# Side-chain requirements for a nanobody against a Synechococcus MliC family protein

The site on this MliC family protein, from an unclassified Synechococcus, posed a problem of mixed chemistry. Its strands and loops presented hydrophobic side chains alongside arginines and aspartates, so a binder had to cover nonpolar surface while leaving charges paired or exposed to water. All structures and binding changes described here were computed from modelled interfaces, not measured.

Target sequence: MAASLKGRIPLTEAAPLRVELREQAHYRCRGGGEVRASYYSLNDDSLAFVRLILPGGSRQTLPNIVSGSGARYSDDASMVWWVKGDGAFAQTRGSDGSWETSLEDCRLKRP

Starting nanobody: EVQLVESGGGVVQPGGSLRLSCAASGSIRRISIMAWYRQAPGKQRELVALIVLRSSTASADSVKGRFTISRVNAKDTVYLQMNSLRPEDTALYYCYMTDPTPSSWYDYWGQGTLVTVSS

Computed backbone of the complex, before any changes:
């Protein structure tokens, strides 16, 4: 099958791979603790992750993992950050190896 | 104060393989993001492969299926396994790591290791 159009512009080449900041969010959780979250993904959507500043100032980076609902970020070892709509919560691994909620009912703060 | 030293570059024929190493002067256990970038003469530095934590990886389309990033915490080292090399992979390859602190995110870069793929 021969192309019938002369001078046809080639399809756009794939963009160089880049890490993109997609969104920043500020949450207030039950008990008054605050979380600042910066959501990143690669421009081809092959990987996503969040950078968190937690109450007390500690910092975590958690890759996105598959979830049936909302967006779930975890290191599979110590922490989960789970986002649904305007709400989020955090879990940490308890002494018995189970996941326990450590930040509850985190809600986006209005600007 | 982490210093990064790349090694493993060299001259190789098309279709060959090389394994780049990035040795850190300190523990990489809490380093959350590590990457390899490359820069060919006259071109902008480009991201080649990224690893987040232990095993969440991505790579550029131009190297997908051929290059694999990995980390070995016990050796404080990040690797780039490069297979099926092509002349267009010729570049200076840089290791990158980011390290969280209570007040900031610090970025560390190596000085680079040269890879030349020549027919």
């Amino acid at each position: 099958m021969a192309a019938s159009l002369k001078g046809r512009i080639p399809l756009t080449e794939a963009a160089p791979l880049r890490v993109e900041l997609r969104e920043q969010a500020h949450y207030r959780c039950r008990g008054g603790g605050e979380v600042r979250a910066s959501y990143y993904s690669l421009n081809d959507d092959s990987l996503a992750f969040v950078r968190l500043i937690l109450p007390g100032g500690s910092r975590q980076t958690l890759p996105n993992i598959v979830s049936g609902s909302g967006a779930r970020y975890s290191d599979d070892a110590s922490m989960v950050w789970w986002v649904k709509g305007d709400g989020a919560f955090a879990q940490t691994r308890g002494s018995d190896g189970s996941w326990e909620t450590s930040l509850e009912d985190c809600r986006l703060k209005r600007p | 104060e982490v210093q990064l030293v790349e090694s493993g570059g060299g001259v190789v024929q098309p279709g060959g393989s090389l394994r780049l190493s990035c040795a850190a002067s300190g523990s990489i256990r809490r380093i959350s993001i590590m990457a390899w970038y490359r820069q060919a003469p006259g071109k902008q530095r480009e991201l080649v492969a990224l690893i987040v934590l232990r095993s969440s990886t991505a790579s550029a389309d131009s190297v997908k299926g051929r290059f694999t990033i990995s980390r070995v915490n016990a050796k404080d080292t990040v690797y780039l396994q490069m297979n099926s090399l092509r002349p267009e992979d010729t570049a200076l390859y840089y290791c990158y790591m980011t390290d969280p602190t209570p007040s900031s995110w610090y970025d560390y870069w190596g000085q680079g290791t040269l890879v030349t793929v020549s027919s």

Numbering is sequential along each chain, and residues belong to the nanobody unless marked as the target's. In the starting design, which served as the first lead, CDR1 lay against target F49 and T61, CDR2 reached from target L42 to D75, and CDR3 met target R51 and R59.

## 1. S32D/L50F/A58F

S32D/L50F/A58F, compared with the starting design, was predicted to reduce affinity greatly. S32 had hydrogen-bonded to target T61, while L50 and A58 had rested on target L42 and L47, respectively. The variant could not be placed reliably, so crowding by the new rings was only a possible explanation.

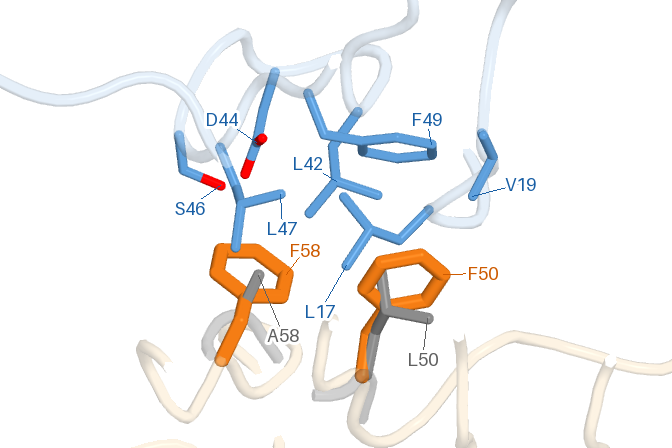
A58F and L50F near target L42, L47 and F49, with old side chains in gray, new ones in orange and target residues in blue. Each close-up shows one of several predicted models, with close polar atoms joined by dashes; only those that persist from model to model count as bonds in the text.

## 2. S32R/L50I/S103I

The S32R/L50I/S103I variant's predicted grip was far looser than the current lead's. The replaced residues had contacted target T61, L42 and R59, respectively. No dependable binding geometry emerged to show which mutation mattered.

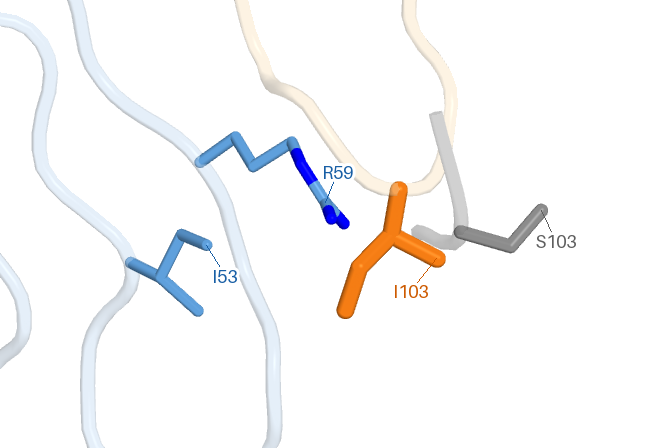
S103I beside target I53 and R59, overlaid on the earlier design's pose.

## 3. S56G/A58P/T98F

Following S56G/A58P/T98F, the nanobody was expected to bind much more weakly. S56 and A58 had touched target P63 and L47, and T98 had hydrogen-bonded to target R51. A phenylalanine side chain cannot make that bond, although the modelled complex was too uncertain to establish a cause.

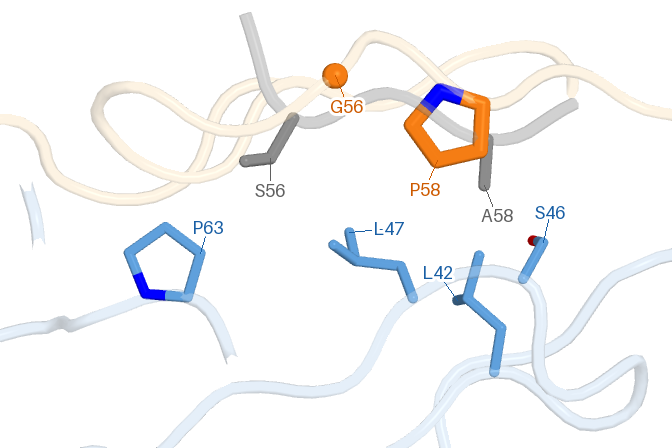
A58P and S56G near target L42, L47 and P63.

## 4. I33T/L50D/S104M

I33T/L50D/S104M was predicted to lower affinity sharply. I33 had covered target F49 and T61, L50 had met target L42, and S104 had only grazed target R59. The variant's placement was unresolved, but polar replacements for I33 and L50 plausibly suited this hydrophobic patch poorly.

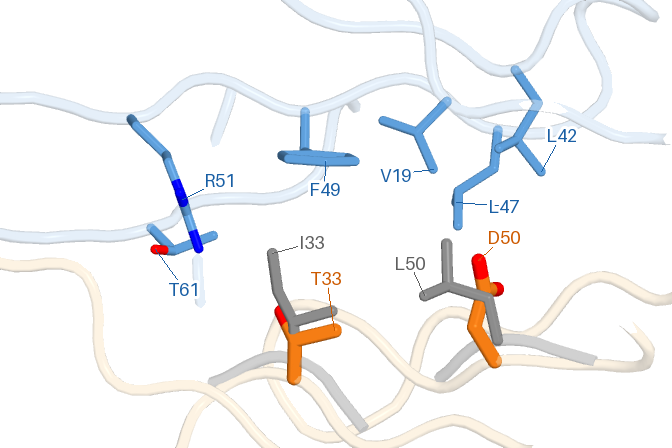
I33T and L50D near target L42, F49 and T61, overlaid on the earlier pose.

## 5. L53I/S56P/T98H

The L53I/S56P/T98H variant's modelled hold was much looser. L53 and S56 had both contacted target P63, with L53 also reaching target D75, and T98 had bonded to target R51. Proline may have distorted CDR2, but no reliable complex was available to confirm this.

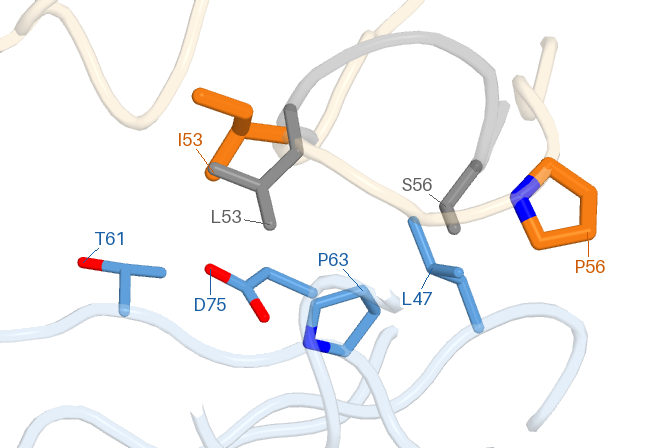
L53I and S56P near target P63 and D75, overlaid on the earlier pose.

## 6. S55G/S56G/P102T

Following S55G/S56G/P102T, computed binding was far weaker. Position 55 still had no lasting contact, and G56 traded target P63 for a glancing touch on target L47. T102 lacked proline's backbone hydrogen bond to target R59. Although R54 gained a salt bridge with target D76, L50 and V52 lost target L42 and F49, suggesting that added flexibility unsettled the hydrophobic contacts.

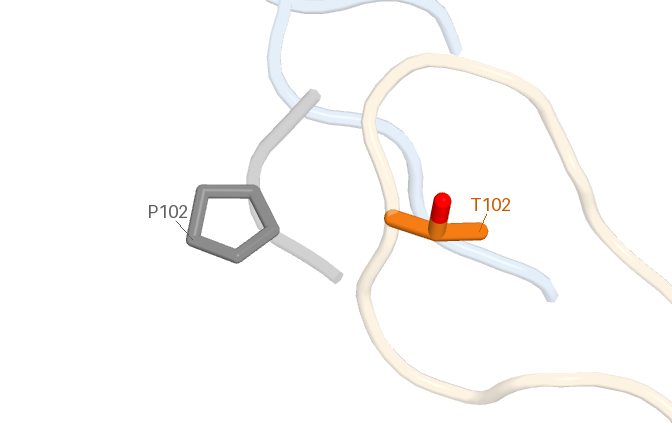
P102T, with the earlier binder overlaid on the new pose and no target residue close enough to draw.

## 7. S32R/L50P/S104Y

S32R/L50P/S104Y, compared with the current lead, was predicted to reduce affinity severely. It removed the serine hydroxyl at target T61 and the leucine at target L42, and enlarged a side chain near target R59. The model found no convincing arrangement, leaving the cause open.

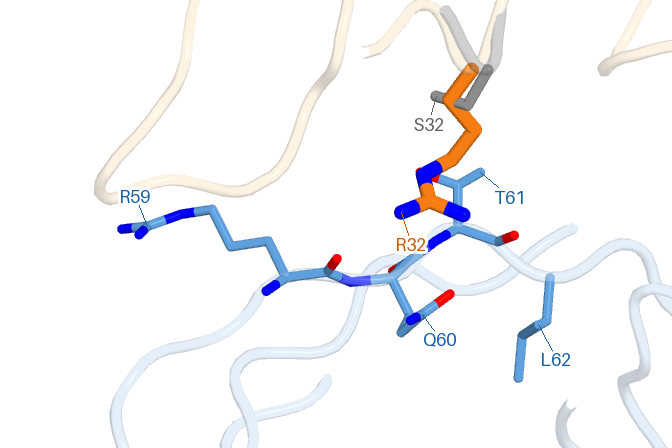
S32R near target R59, Q60 and T61, overlaid on the earlier pose.

## 8. T98E/P102Q/S103E

The T98E/P102Q/S103E variant's predicted grip was tighter than before. E98 replaced a hydrogen bond to target R51 with a salt bridge, whereas positions 102 and 103 lost their backbone bonds to target R59. Charge pairing may have outweighed those losses, although other contacts also moved and no mutation was tested alone. All three were carried forward.

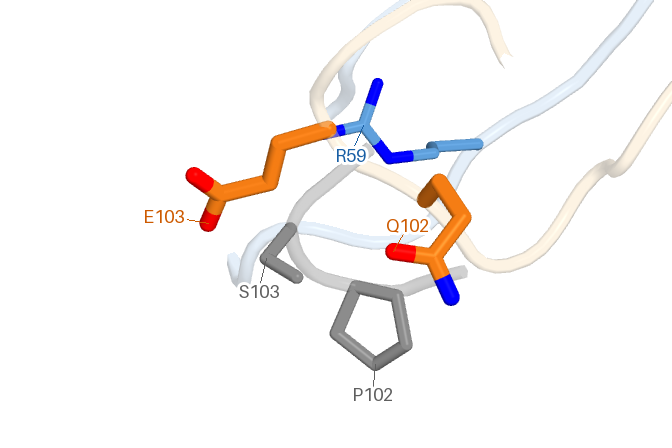
S103E and P102Q near target R59, with the earlier binder overlaid on the new pose.

## 9. S104A

Following S104A, the nanobody was expected to bind more strongly. Serine had made no persistent contact, and alanine only brushed target R59, so direct contact did not explain the gain. An indirect loop adjustment was possible: S32 recovered its hydrogen bond to target T61, and CDR2 contacts shifted from target L42 toward target L47. The mutation was kept.

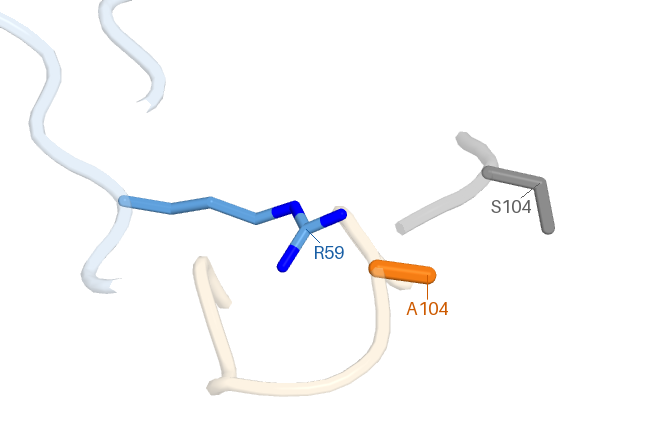
S104A near target R59, with the earlier binder overlaid on the new pose.

## 10. R30S/L53T/D99E

R30S/L53T/D99E was predicted to enhance affinity. The smaller T53 retained target P63 and D75 but gave up target L62, and positions 30 and 99 had no stable contact before or after. Elsewhere, L50 returned to target L42 and Q102 hydrogen-bonded to the backbone of target S58. The benefit could not be assigned to one mutation, and this variant became the current lead.

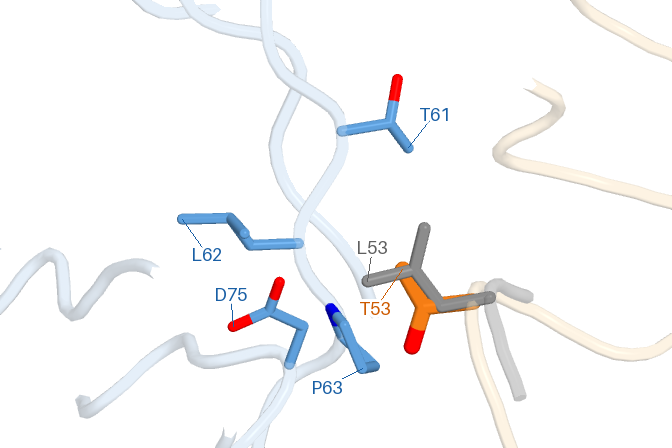
L53T beside target L62, P63 and D75.

## 11. R54W/A104D/W105D

The R54W/A104D/W105D variant's computed hold was far looser than the current lead's. W105 had spanned target R51, L52, I53 and R59 and hydrogen-bonded to target T61, whereas D105 formed salt bridges with the two arginines. W54 lost target A77 and only skimmed target D75, while D104 stayed marginal. The new charge pairs apparently could not offset the lost packing.

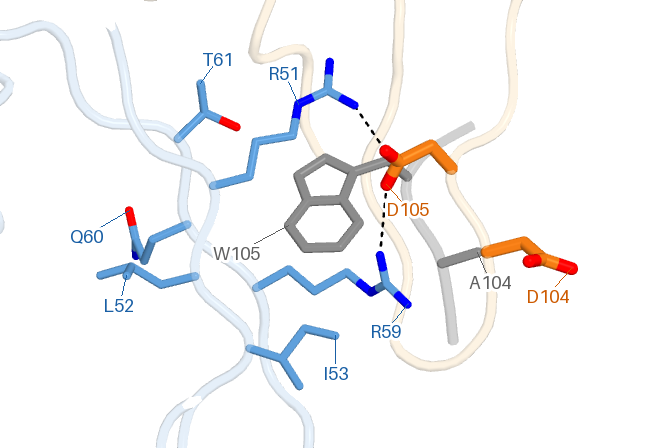
W105D and A104D near target R51, I53 and R59.

## 12. P100E

Following P100E, the nanobody was predicted to bind more weakly. Proline had leaned on target R59, while glutamate met target Q60 and hydrogen-bonded to target T61. However, I33 and E98 lost their contacts with target T61, and Q102 lost its bond to target S58. Glutamate may have displaced existing partners while removing useful loop rigidity.

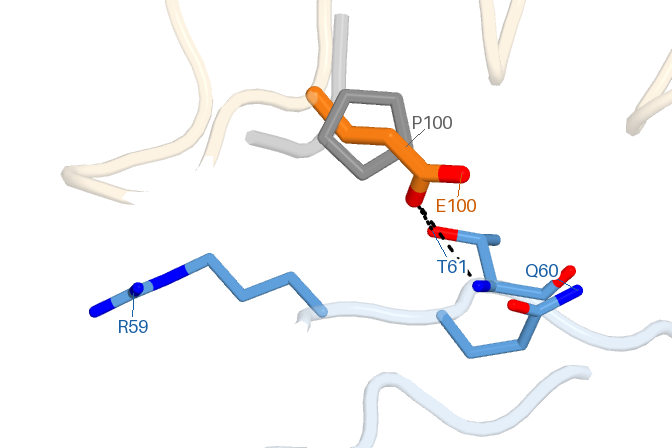
P100E beside target R59, Q60 and T61.

## 13. W105H

W105H, compared with the current lead, was predicted to reduce affinity greatly. Histidine kept the contacts with target R51 and R59 and the hydrogen bond to target T61, but no longer reached target L52 or I53. Contacts at L50 and Q102 also lapsed. This single mutation suggested that tryptophan's broad ring mattered beyond its hydrogen bond.

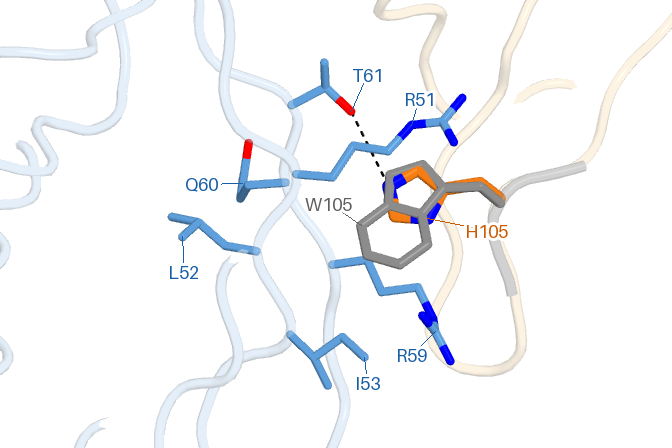
W105H against target R51, L52, I53, R59 and T61.

## 14. S32D/T53S/A104P

The S32D/T53S/A104P variant's modelled grip was much looser. D32 stayed against target T61, adding a hydrogen bond there and a salt bridge to target R51, while S53 lost target D75 and P104 made no lasting contact. The nanobody shifted, separating I33 and E98 from target T61 and V52 from target P63. That disruption probably outweighed the new bonds.

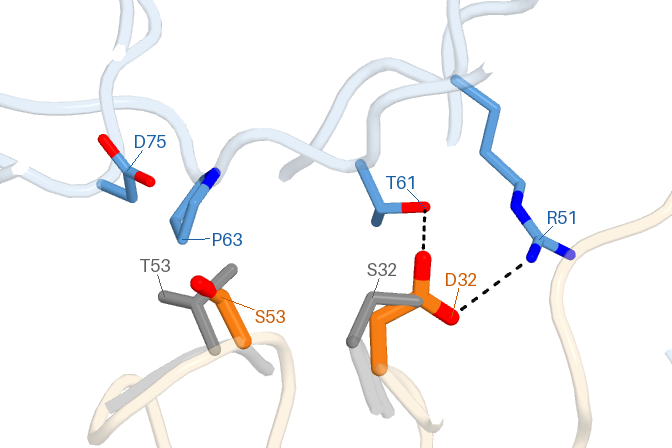
T53S and S32D near target R51, T61, P63 and D75.

## 15. A58M/E98D/P100E

Following A58M/E98D/P100E, binding was expected to be far weaker. M58 extended beyond target L47 to target L17, L42 and S46. The shorter D98 kept the salt bridge to target R51 but lost target T61, to which E100 now bonded. I33, L50 and T53 each lost packing, suggesting that the added contacts came at the expense of established ones.

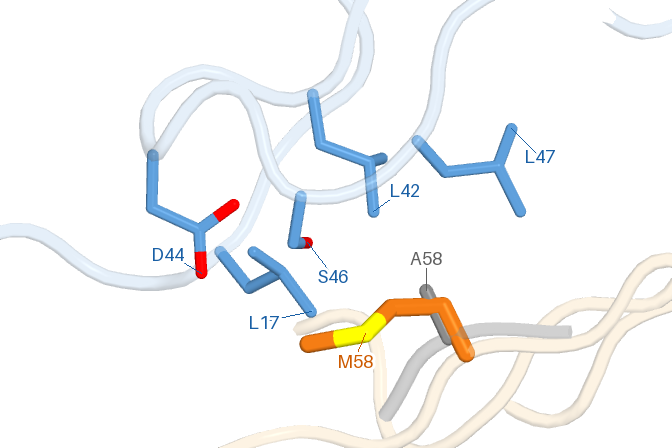
A58M among target L17, L42, S46 and L47.

## 16. L50W/R54Y/P100D

L50W/R54Y/P100D was predicted to lower affinity sharply. The original side chains had rested against target L42, A77 and R59, respectively. Excess bulk in CDR2 or loss of the proline may have contributed, but the complex was too uncertain to tell.

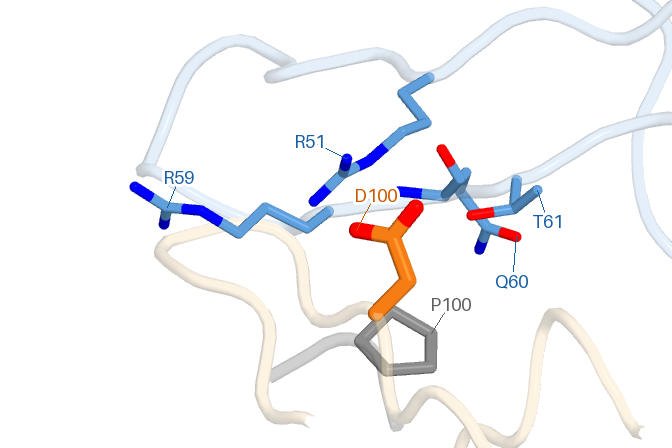
P100D near target R51, R59 and T61, overlaid on the earlier pose.

## 17. V52Y/T53H/A58W

The V52Y/T53H/A58W variant's predicted hold was far looser than the current lead's. These compact residues had together covered target L47, F49, P63 and D75. Aromatic replacements may have overfilled that space, although no trustworthy placement was obtained.

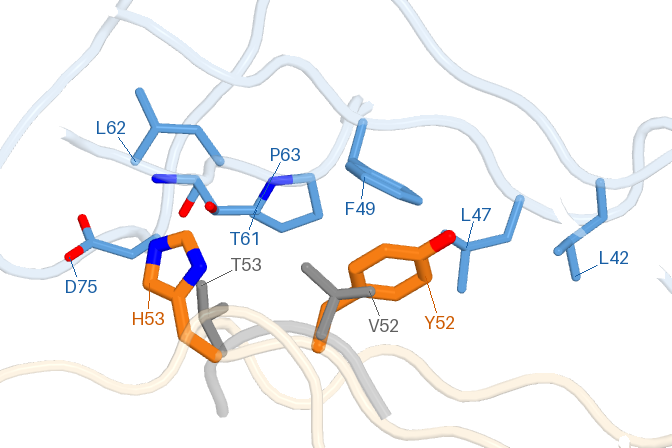
V52Y and T53H near target F49, P63 and D75, overlaid on the earlier pose.

## The resulting design and its interface

The best design was variant 10, carrying R30S/L53T/T98E/D99E/P102Q/S103E/S104A. It was predicted to bind far more strongly than the starting nanobody, with a confidently modelled interface.

Final sequence: EVQLVESGGGVVQPGGSLRLSCAASGSIRSISIMAWYRQAPGKQRELVALIVTRSSTASADSVKGRFTISRVNAKDTVYLQMNSLRPEDTALYYCYMEEPTQEAWYDYWGQGTLVTVSS

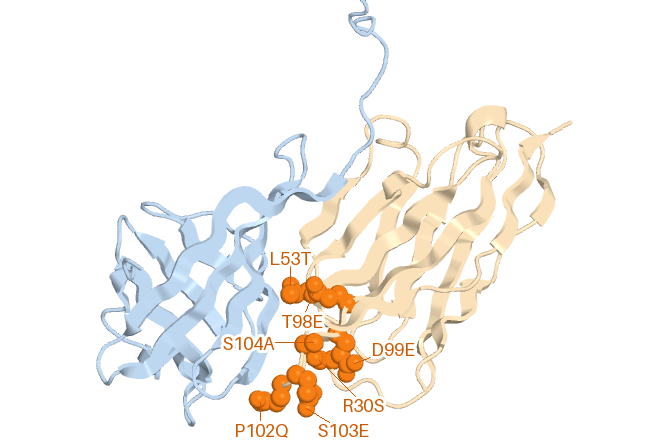
The final complex, with the target in pale blue, the binder in pale orange and side chains that differ from the start as orange spheres.

In CDR3, the predictions favored a broad tryptophan at 105, lying across target R51, L52, I53 and R59, along with proline over glutamate at 100 and alanine over serine at 104. Single mutations supported each of these preferences. Glutamate at 98, long enough to reach both target R51 and T61, was favored as part of a group with Q102 and E103, whose backbones bonded to target R59 in the final model.

Elsewhere, the favored design used aliphatic I33, L50 and V52 against the hydrophobic surface around target L42, L47 and F49. Small residues at 32, 53, 56 and 58 fitted beside target T61, P63 and L47. Framework L47 and A60 contacted target L17 and K64 paired with target D44, although these positions were never varied.

The predictions disfavored shrinking W105, as well as combinations that put aromatic bulk, glycine or proline into CDR2 or a charge at position 32. Extra salt bridges and hydrogen bonds did not reliably improve predicted binding when established packing was lost along the way.